# Fitting a nanobody to ribosomal protein uS8

The target was uS8, a bacterial protein that binds ribosomal RNA in the small subunit of the ribosome. The binder was a nanobody, which grips mainly through three loops, CDR1, CDR2 and CDR3. All structures and binding effects described here were computed, not measured in a laboratory.

Target sequence: MDTIADFLTAIRNGYLAKRETITVNVSKTRLEIVKILKEAGFVSDFTVIEEKPVSKLTVTLRYFEKDLPAIAGIKRVSKPSVRIHKAYNEIPLTLSGAGLTIVSTSKGLMAGKQASKNHLGGEIICQVW

Starting nanobody: QVQLQESGGGLVQAGGSLRLSCAVSGSTSRIFKLDWYRQAPGKQRELVASLNRLGYTNYADSVKGRFTITRDNAKNTVYLQMNSLKPEDTAVYYCHALVLLRLFEPDSEEYWGQGTQVTVSS

Backbone model:
Amino acid sequence: MDTIADFLTAIRNGYLAKRETITVNVSKTRLEIVKILKEAGFVSDFTVIEEKPVSKLTVTLRYFEKDLPAIAGIKRVSKPSVRIHKAYNEIPLTLSGAGLTIVSTSKGLMAGKQASKNHLGGEIICQVW
Amino acid sequence: QVQLQESGGGLVQAGGSLRLSCAVSGSTSRIFKLDWYRQAPGKQRELVASLNRLGYTNYADSVKGRFTITRDNAKNTVYLQMNSLKPEDTAVYYCHALVLLRLFEPDSEEYWGQGTQVTVSS
């Protein structure tokens, strides 16, 4: 089971269907990812709805003129079956820097540019563009 | 296919202003970054300003505060407003686009305009 891949798929499908929001079960990792996506401008907002037994994470998707999605694509890079780790100076740029690489470092999940600046390597989680 | 056509170059006195235009045609939904580059005689082509799909801009240090890149989506045109021009800004200015090559991969292809000459006299 790859709960990160499931979350990224939910986001991709939400955009393909032109949905205003998507809702999934919250997790620490999903919350960290969506914070990075919001900061980078790939989603508009998010809200945690407290529920039992599992709280929900609602993500508000972002569109430009003529319903152009803020995310054109998402790719899961490191998978449970094949982990991908890179040194800080080997972290790949997505679309020559026009996109986003998310890296899991010893200091938590962050944008690849931030990890490189701080000399932190880690596991390449996904690319967003 | 994306095509880029620059206009608005010319001769201007130091301290003056020019606005360059780049008309963009073709499949514009796949454009992820639009840039202005310049190349002075005997020098390497250098990035001047960039604008990505999310609206973020970036500028070369030598032009920060003087140049502004903008886009008019209705006209499919990207602009470079150049203020407080200096003789050092004399160059051929090129419009450049970074375009998504494949729908499901973060792979890109570059497109270039033919360039427009900007000459700043002292």

The site was largely nonpolar. In the starting model, CDR2 lay against target Ala40, Phe42, Phe64, Pro69 and Ala70, while CDR1 and CDR3 shared the surface around target Leu95 and Trp129. Residues are numbered sequentially along each chain, not by an antibody scheme.

At each step, a script made substitutions in the template, meaning the best nanobody so far, and the variant was compared with that template.

## CDR2 and the edge near target Ala40

Step 1 combined Leu54 to Ile in CDR2 with Glu105 to Phe and Ser108 to Leu in CDR3, and was predicted to destabilize the complex severely. Ile54 kept leucine's contacts with target Phe42, Phe64 and Ala70, but uncharged Phe105 could not replace glutamate's salt bridge to target Lys75. Leu108 only grazed target Leu95. The nanobody shifted, and its Leu98, Leu100 and Pro106 all lost their packing against that leucine. No single substitution could be blamed, and the starting design remained the template.

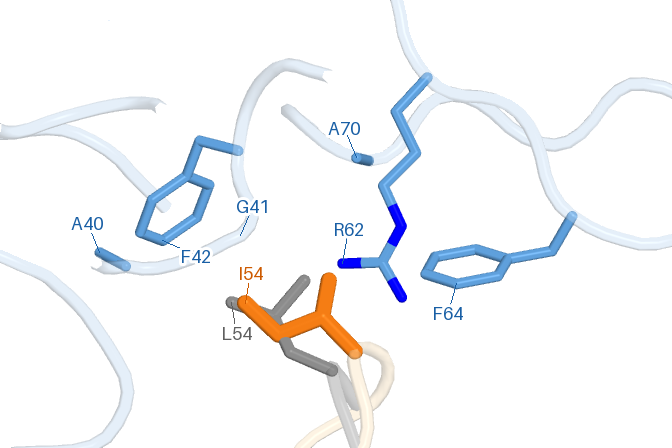
Leu54 to Ile near target Phe42, Phe64 and Ala70, with the old side chain in gray, the new one in orange and target residues in blue. The close-ups each come from a single predicted structure, whose polar contacts are dashed; a bond that most other predictions lack is treated as absent in the text.

Step 2, Tyr56 to Gln in CDR2, was predicted to improve binding. Tyrosine had rested against target Ala40 and hydrogen-bonded to its backbone. Glutamine gave up the packing but kept the bond, and binder Leu54 gained contact with target Gly41. A slimmer polar side chain may have let the loop settle more comfortably. Gln56 joined the template.

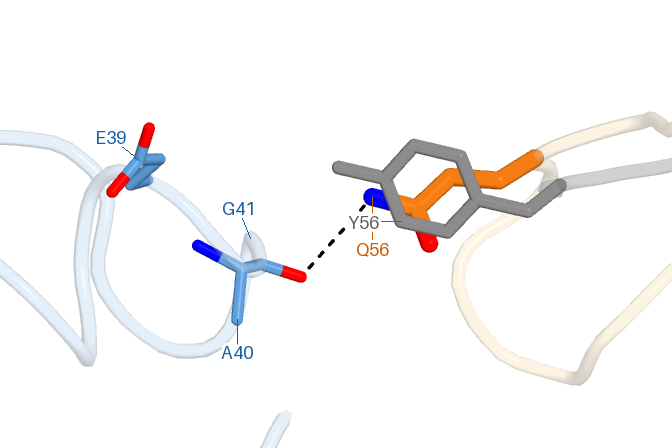
Tyr56 to Gln beside target Glu39, Ala40 and Gly41.

## The surface around target Leu95 and Trp129

Step 3 paired Phe32 to Asn in CDR1 with Ser108 to Asn, and was expected to hurt badly. The phenylalanine ring had lain against target Ala72, Leu95 and Trp129, which the small, polar Asn32 hardly reached. Asn108 found no lasting partner. The binder moved, and its Arg53 lost a hydrogen bond to the backbone of target Ala70. Uncovering the nonpolar patch was a plausible cause, though not an isolated one. The pair was dropped.

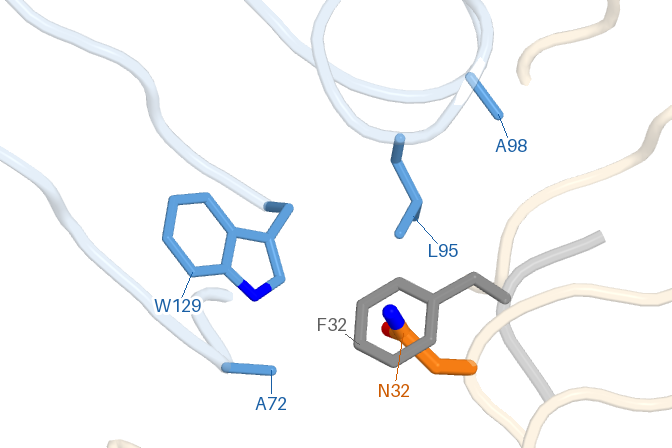
Phe32 to Asn among target Ala72, Leu95, Ala98 and Trp129.

In step 4, Arg53 to Val in CDR2, with Leu98 to Tyr and Glu105 to Ala in CDR3, was predicted to impair binding greatly. Valine could not make arginine's hydrogen bonds to the backbone of target Pro69 and Ala70, alanine could not form the salt bridge, and tyrosine added bulk where leucine had met target Leu95 and Ser96. The variant had no reliable docked position, so any of these might have mattered. The template stood.

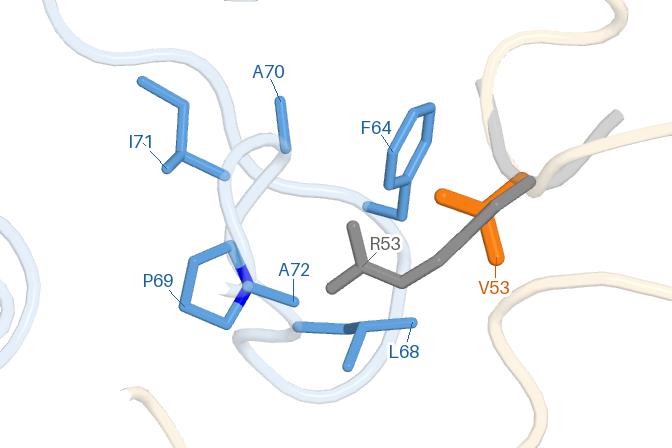
Arg53 to Val near target Leu68, Pro69 and Ala70.

Step 5 made two CDR3 substitutions, Phe104 to Trp and Glu105 to Ser, and was predicted to leave binding about the same. Phenylalanine had only brushed target Trp129. The larger tryptophan lay against target Arg12, Tyr15, Leu16 and the stretch from Ile71 to Ile74, and its backbone hydrogen-bonded to that of Ala72. Ser105 traded the salt bridge for a backbone hydrogen bond to target Trp129, while binder Leu98 and Pro106 came away from target Leu95. Gains and losses may have cancelled, and the pair was not kept.

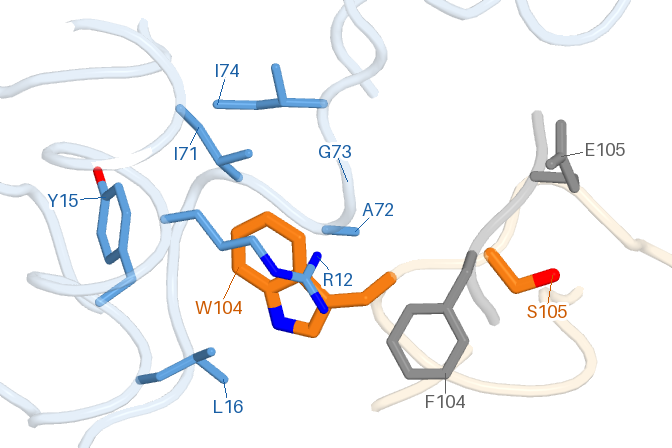
Phe104 to Trp and Glu105 to Ser, with target Arg12, Tyr15, Leu16 and Ile71 to Ile74.

Step 6 brought together Phe32 to Tyr, Leu98 to Lys and Glu105 to Met. A large destabilization of the complex was predicted, and the variant was set aside. Lysine put a charge where leucine had touched target Leu95, methionine removed the partner of target Lys75, and tyrosine added a hydroxyl to a ring in nonpolar surroundings. No dependable binding geometry emerged to test those suspicions.

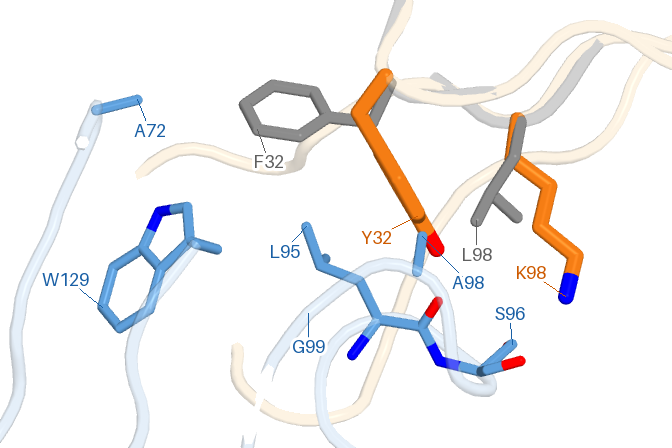
Phe32 to Tyr and Leu98 to Lys, laid onto the template's pose near target Leu95, Ser96 and Trp129.

## The nonpolar contacts of CDR1 and CDR2

Step 7, Leu54 to Arg, was expected to hurt. Arginine still lay against target Gly41, Phe42 and Phe64, and even added a hydrogen bond to the backbone of Ala40. However, it lost contact with target Ala70, as did the hydrogen bond from neighbouring binder Arg53. A long, charged side chain probably suited this aromatic patch poorly, so the template retained leucine.

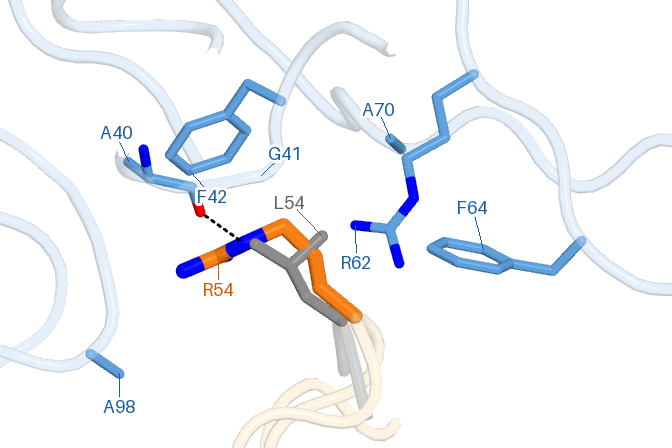
Leu54 to Arg near target Ala40, Gly41, Phe42 and Phe64.

For step 8, Phe32 to Leu alone, the prediction was a severe impairment of binding. Leucine held on to target Leu95 but no longer reached Ala72 or Trp129. CDR3 contacts changed too: binder Leu100 left target Leu95 and the Glu105 salt bridge broke, although Phe104 picked up target Arg12 and Leu16. In this template, the ring seemed to support the neighbouring loop's arrangement in a way that leucine could not. Phe32 stayed.

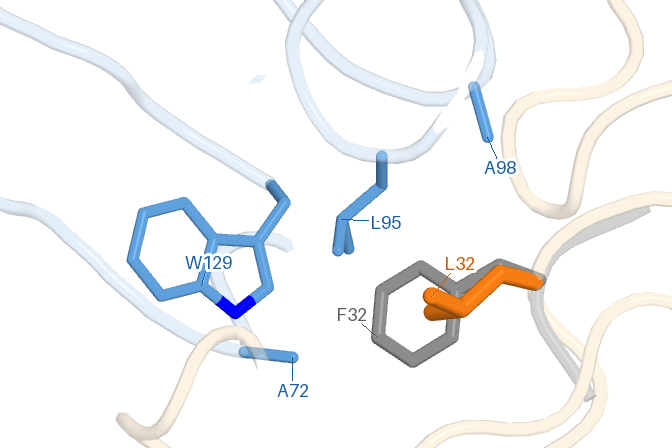
Phe32 to Leu among target Ala72, Leu95, Ala98 and Trp129.

Step 9 introduced Lys33 to Arg in CDR1, Leu54 to Tyr and Glu105 to Tyr, together predicted to destabilize the complex sharply. The original residues had contacted target Ala98, the Phe42 patch and Lys75, respectively. Every replacement was larger, so crowding was possible, but the model could not place the binder with confidence. None was carried forward.

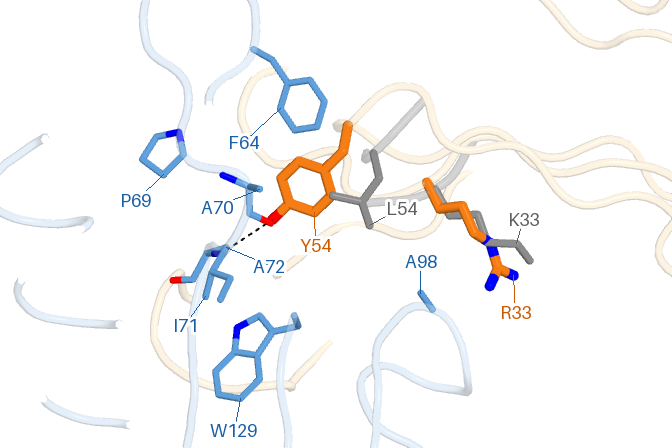
Leu54 to Tyr and Lys33 to Arg, with target Phe64, Ala70, Ala72 and Ala98.

## CDR3 and its neighbouring loops

Step 10, Leu103 to Met with Ser108 to Asp, both in CDR3, was expected to hurt considerably. Methionine, like leucine, only skimmed target Ala72 and Trp129. Aspartate came closer to the target than serine had, pressing against Leu95 and hydrogen-bonding to Ser96. These added contacts did not explain the result, although shielding a charge from water beside a leucine can be costly. The template was unchanged.

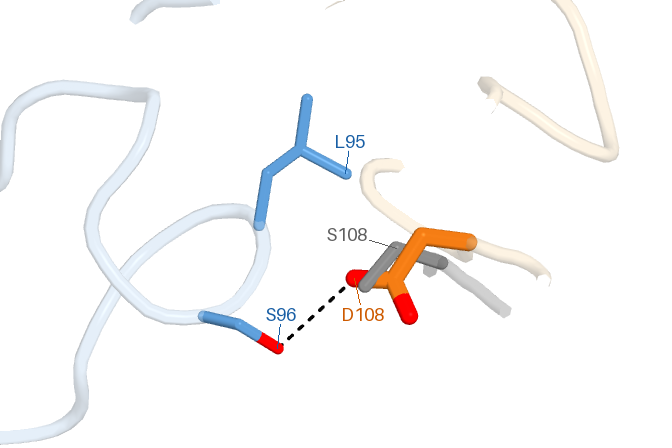
Ser108 to Asp beside target Leu95 and Ser96.

Phe32 to Asp and Arg53 to Thr made up step 11, which was predicted to impair binding drastically. Aspartate swapped the ring at the nonpolar patch for a charge, and threonine was probably too short to reach the backbone of target Pro69 and Ala70. With both contacts altered, no trustworthy pose was found, and the variant was discarded.

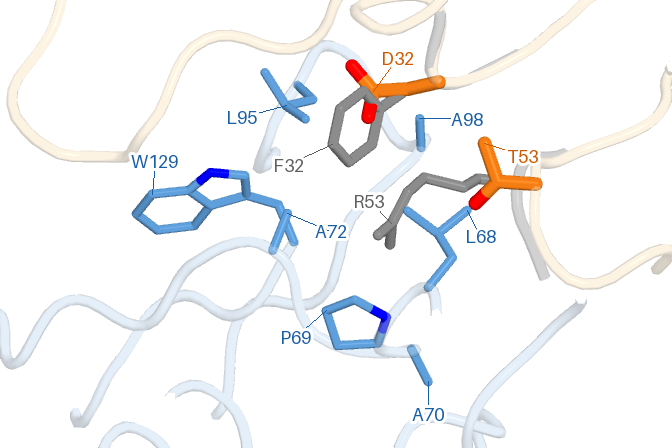
Arg53 to Thr and Phe32 to Asp, laid onto the template's pose near target Pro69, Ala70, Leu95 and Trp129.

Step 12 joined Phe32 to Tyr with Leu100 to Ser and Phe104 to Ala in CDR3. The trio was predicted to destabilize the complex and was not adopted. Tyr32 still covered target Leu95 and Trp129, exchanging Ala72 for Ala98. Ser100 made only glancing contact with the Leu95 and Trp129 surface that leucine had covered, and Ala104 remained marginal. Reduced nonpolar coverage by CDR3 was one likely contributor.

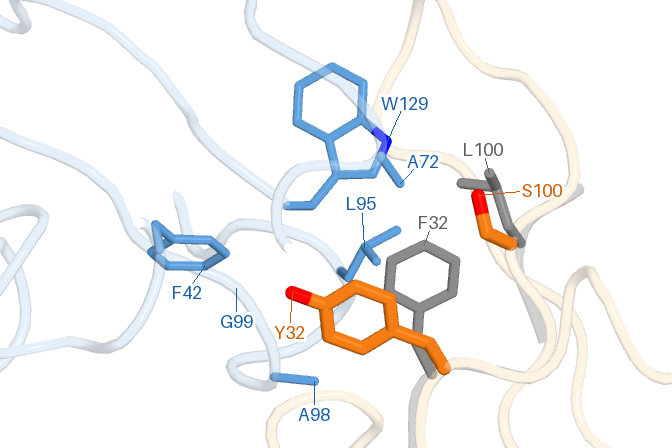
Phe32 to Tyr and Leu100 to Ser near target Leu95, Ala98 and Trp129.

Step 13, Leu103 to Met alone, was expected neither to help nor to hurt. Leucine's faint contact with target Ala72 and Trp129 gave way to no persistent contact, and the template kept leucine. Since methionine was tolerated by itself, the loss in step 10 pointed to Asp108, alone or in combination with it.

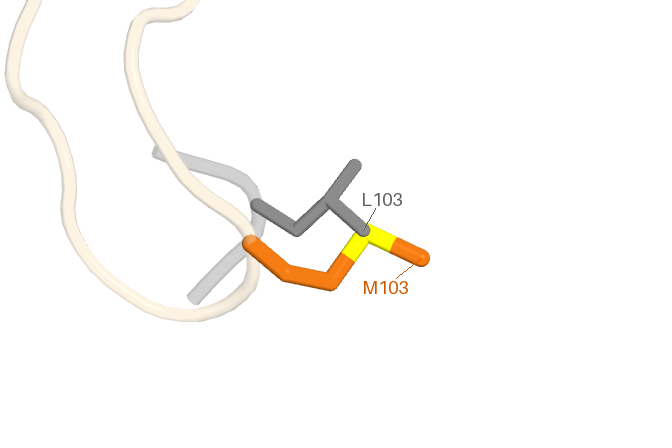
Leu103 to Met, with no target residue close enough to be drawn.

## The three loops around target Ala72

In step 14, Leu54 to Pro with Phe104 to Trp was predicted to stabilize the complex. Proline released target Phe64 and Ala70 but kept Gly41, Phe42 and a backbone hydrogen bond to Arg62. Trp104 replaced phenylalanine's faint contact with broad packing against target Arg12, Leu16 and Ile71 to Ile74, plus the backbone bond to Ala72. Binder Phe32 moved from target Ala72 toward Phe42, Ala98 and Gly99, while Arg53 and Gln56 lost their bonds to target Ala70 and Ala40.

Tryptophan's broad ring probably anchored CDR3, and proline may have stiffened CDR2, but neither was tested alone. Both entered the template.

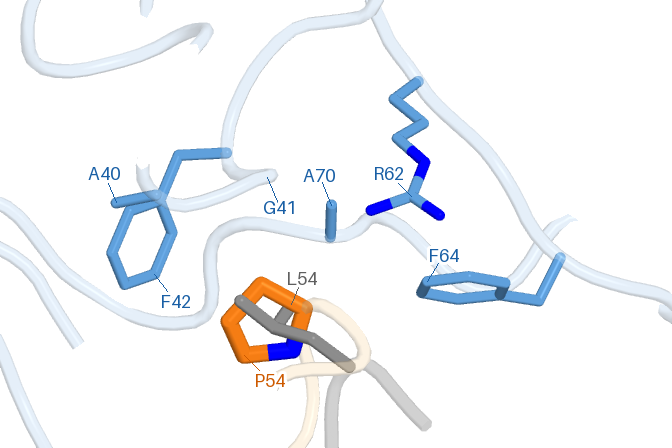
Leu54 to Pro near target Gly41, Phe42, Arg62 and Phe64.

Step 15, Phe32 to Tyr alone, was predicted to make little difference to binding. Tyrosine preserved the packing against target Leu95, Ala98, Gly99 and Trp129, lost Phe42 and gained a hydrogen bond to the backbone of Ala98. It looked like an even trade, and the template kept phenylalanine.

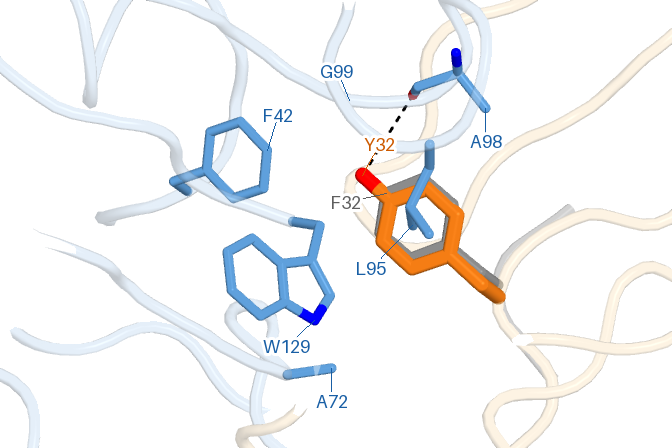
Phe32 to Tyr near target Phe42, Leu95, Ala98 and Trp129.

Step 16 combined Ser29 to Trp in CDR1 with Arg53 to Phe, and was expected to hurt substantially. Serine had grazed target Leu68, and tryptophan found no stable contact. Phe53 lay against target Phe64, Leu68 and Ala70 but could not supply arginine's hydrogen bond to the Pro69 backbone. Binder Arg30 took up that bond, apparently without making good the loss. The two substitutions' effects could not be separated, and neither was kept.

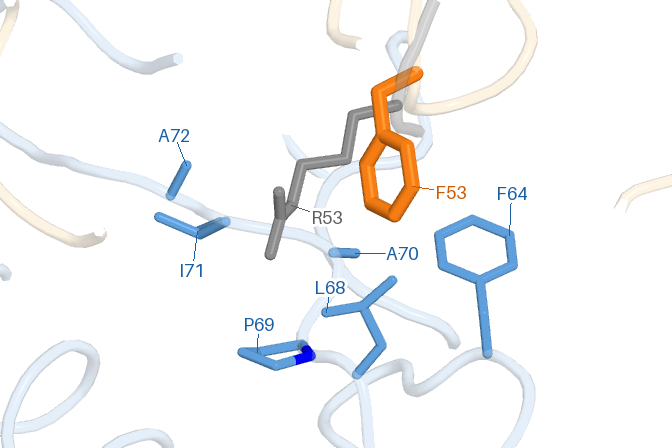
Arg53 to Phe near target Phe64, Leu68, Pro69 and Ala70.

Step 17 made Phe32 to Val, Leu103 to Met and Glu105 to Ser, which together were predicted to improve binding. Valine retained only target Ala98 from the ring's broad footprint. Met103 packed against target Ala72, which leucine had just brushed. Ser105 preserved a backbone hydrogen bond to target Trp129, and glutamate had already lost its salt bridge in this template. Binder Asn52 gained contact with target Ala98 and Leu98 with target Leu95, while Leu100 moved from Leu95 to Ala72.

Shrinking position 32 had fared badly before, so perhaps Trp104 now held CDR3 well enough for the loops to repack around a smaller residue. That remained an inference, and all three substitutions were carried forward together.

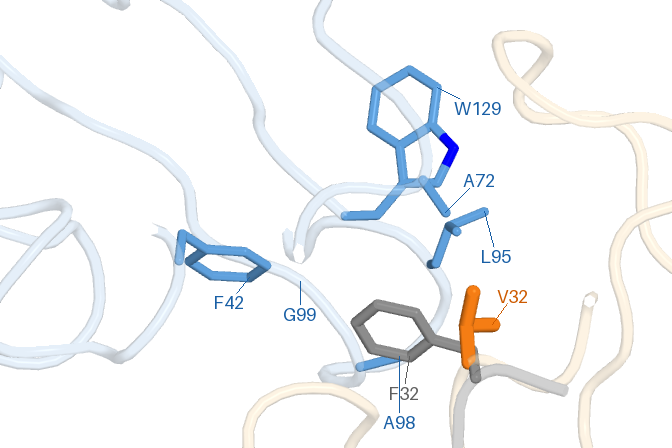
Phe32 to Val near target Leu95, Ala98 and Trp129.

## What uS8 wants from a binder

The design from step 17 was the best overall, with a confidently modelled interface and predicted binding far better than the start. It carried Val32, Pro54, Gln56, Met103, Trp104 and Ser105.

Final nanobody: QVQLQESGGGLVQAGGSLRLSCAVSGSTSRIVKLDWYRQAPGKQRELVASLNRPGQTNYADSVKGRFTITRDNAKNTVYLQMNSLKPEDTAVYYCHALVLLRMWSPDSEEYWGQGTQVTVSS

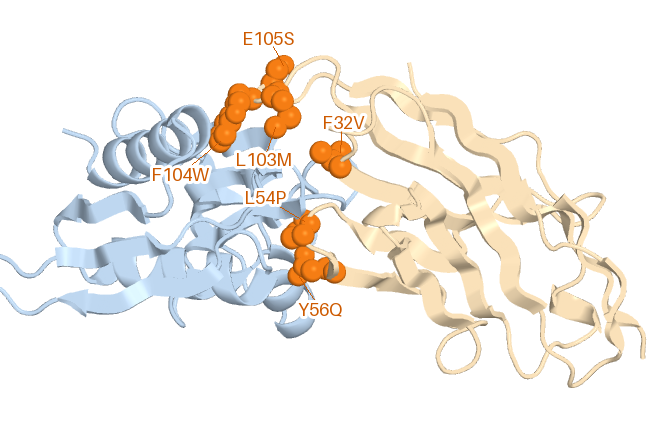
The whole final complex, with the target in pale blue, the binder in pale orange and side chains that differ from the start as orange spheres.

The predictions favored nonpolar packing supported by hydrogen bonds to the target's backbone. In CDR3, that meant a large aromatic at position 104, lying between the target's Arg12 to Leu16 helix and Ile71 to Ile74. Nonpolar Leu98, Leu100, Met103 and Pro106 covered target Leu95, Ala72 and Trp129. With Trp104 present, a small serine sufficed at position 105.

In CDR2, the predictions favored Arg53 reaching the backbone of target Pro69, a compact nonpolar residue at 54 against target Gly41 and Phe42, and glutamine over tyrosine at 56. Binder Val32, Lys33 and Asn52 gathered around target Ala98. Position 32 depended on context: phenylalanine far outperformed leucine in an earlier template, whereas valine worked alongside the later CDR3 changes.

The predictions argued against arginine at 54 and probably aspartate at 108. Variants that replaced Arg53 or Leu98, or put Asn or Asp at 32, also did poorly, though always with other substitutions present. Extra contacts alone did not ensure better predicted binding, so each side chain had to be judged together with its neighbours.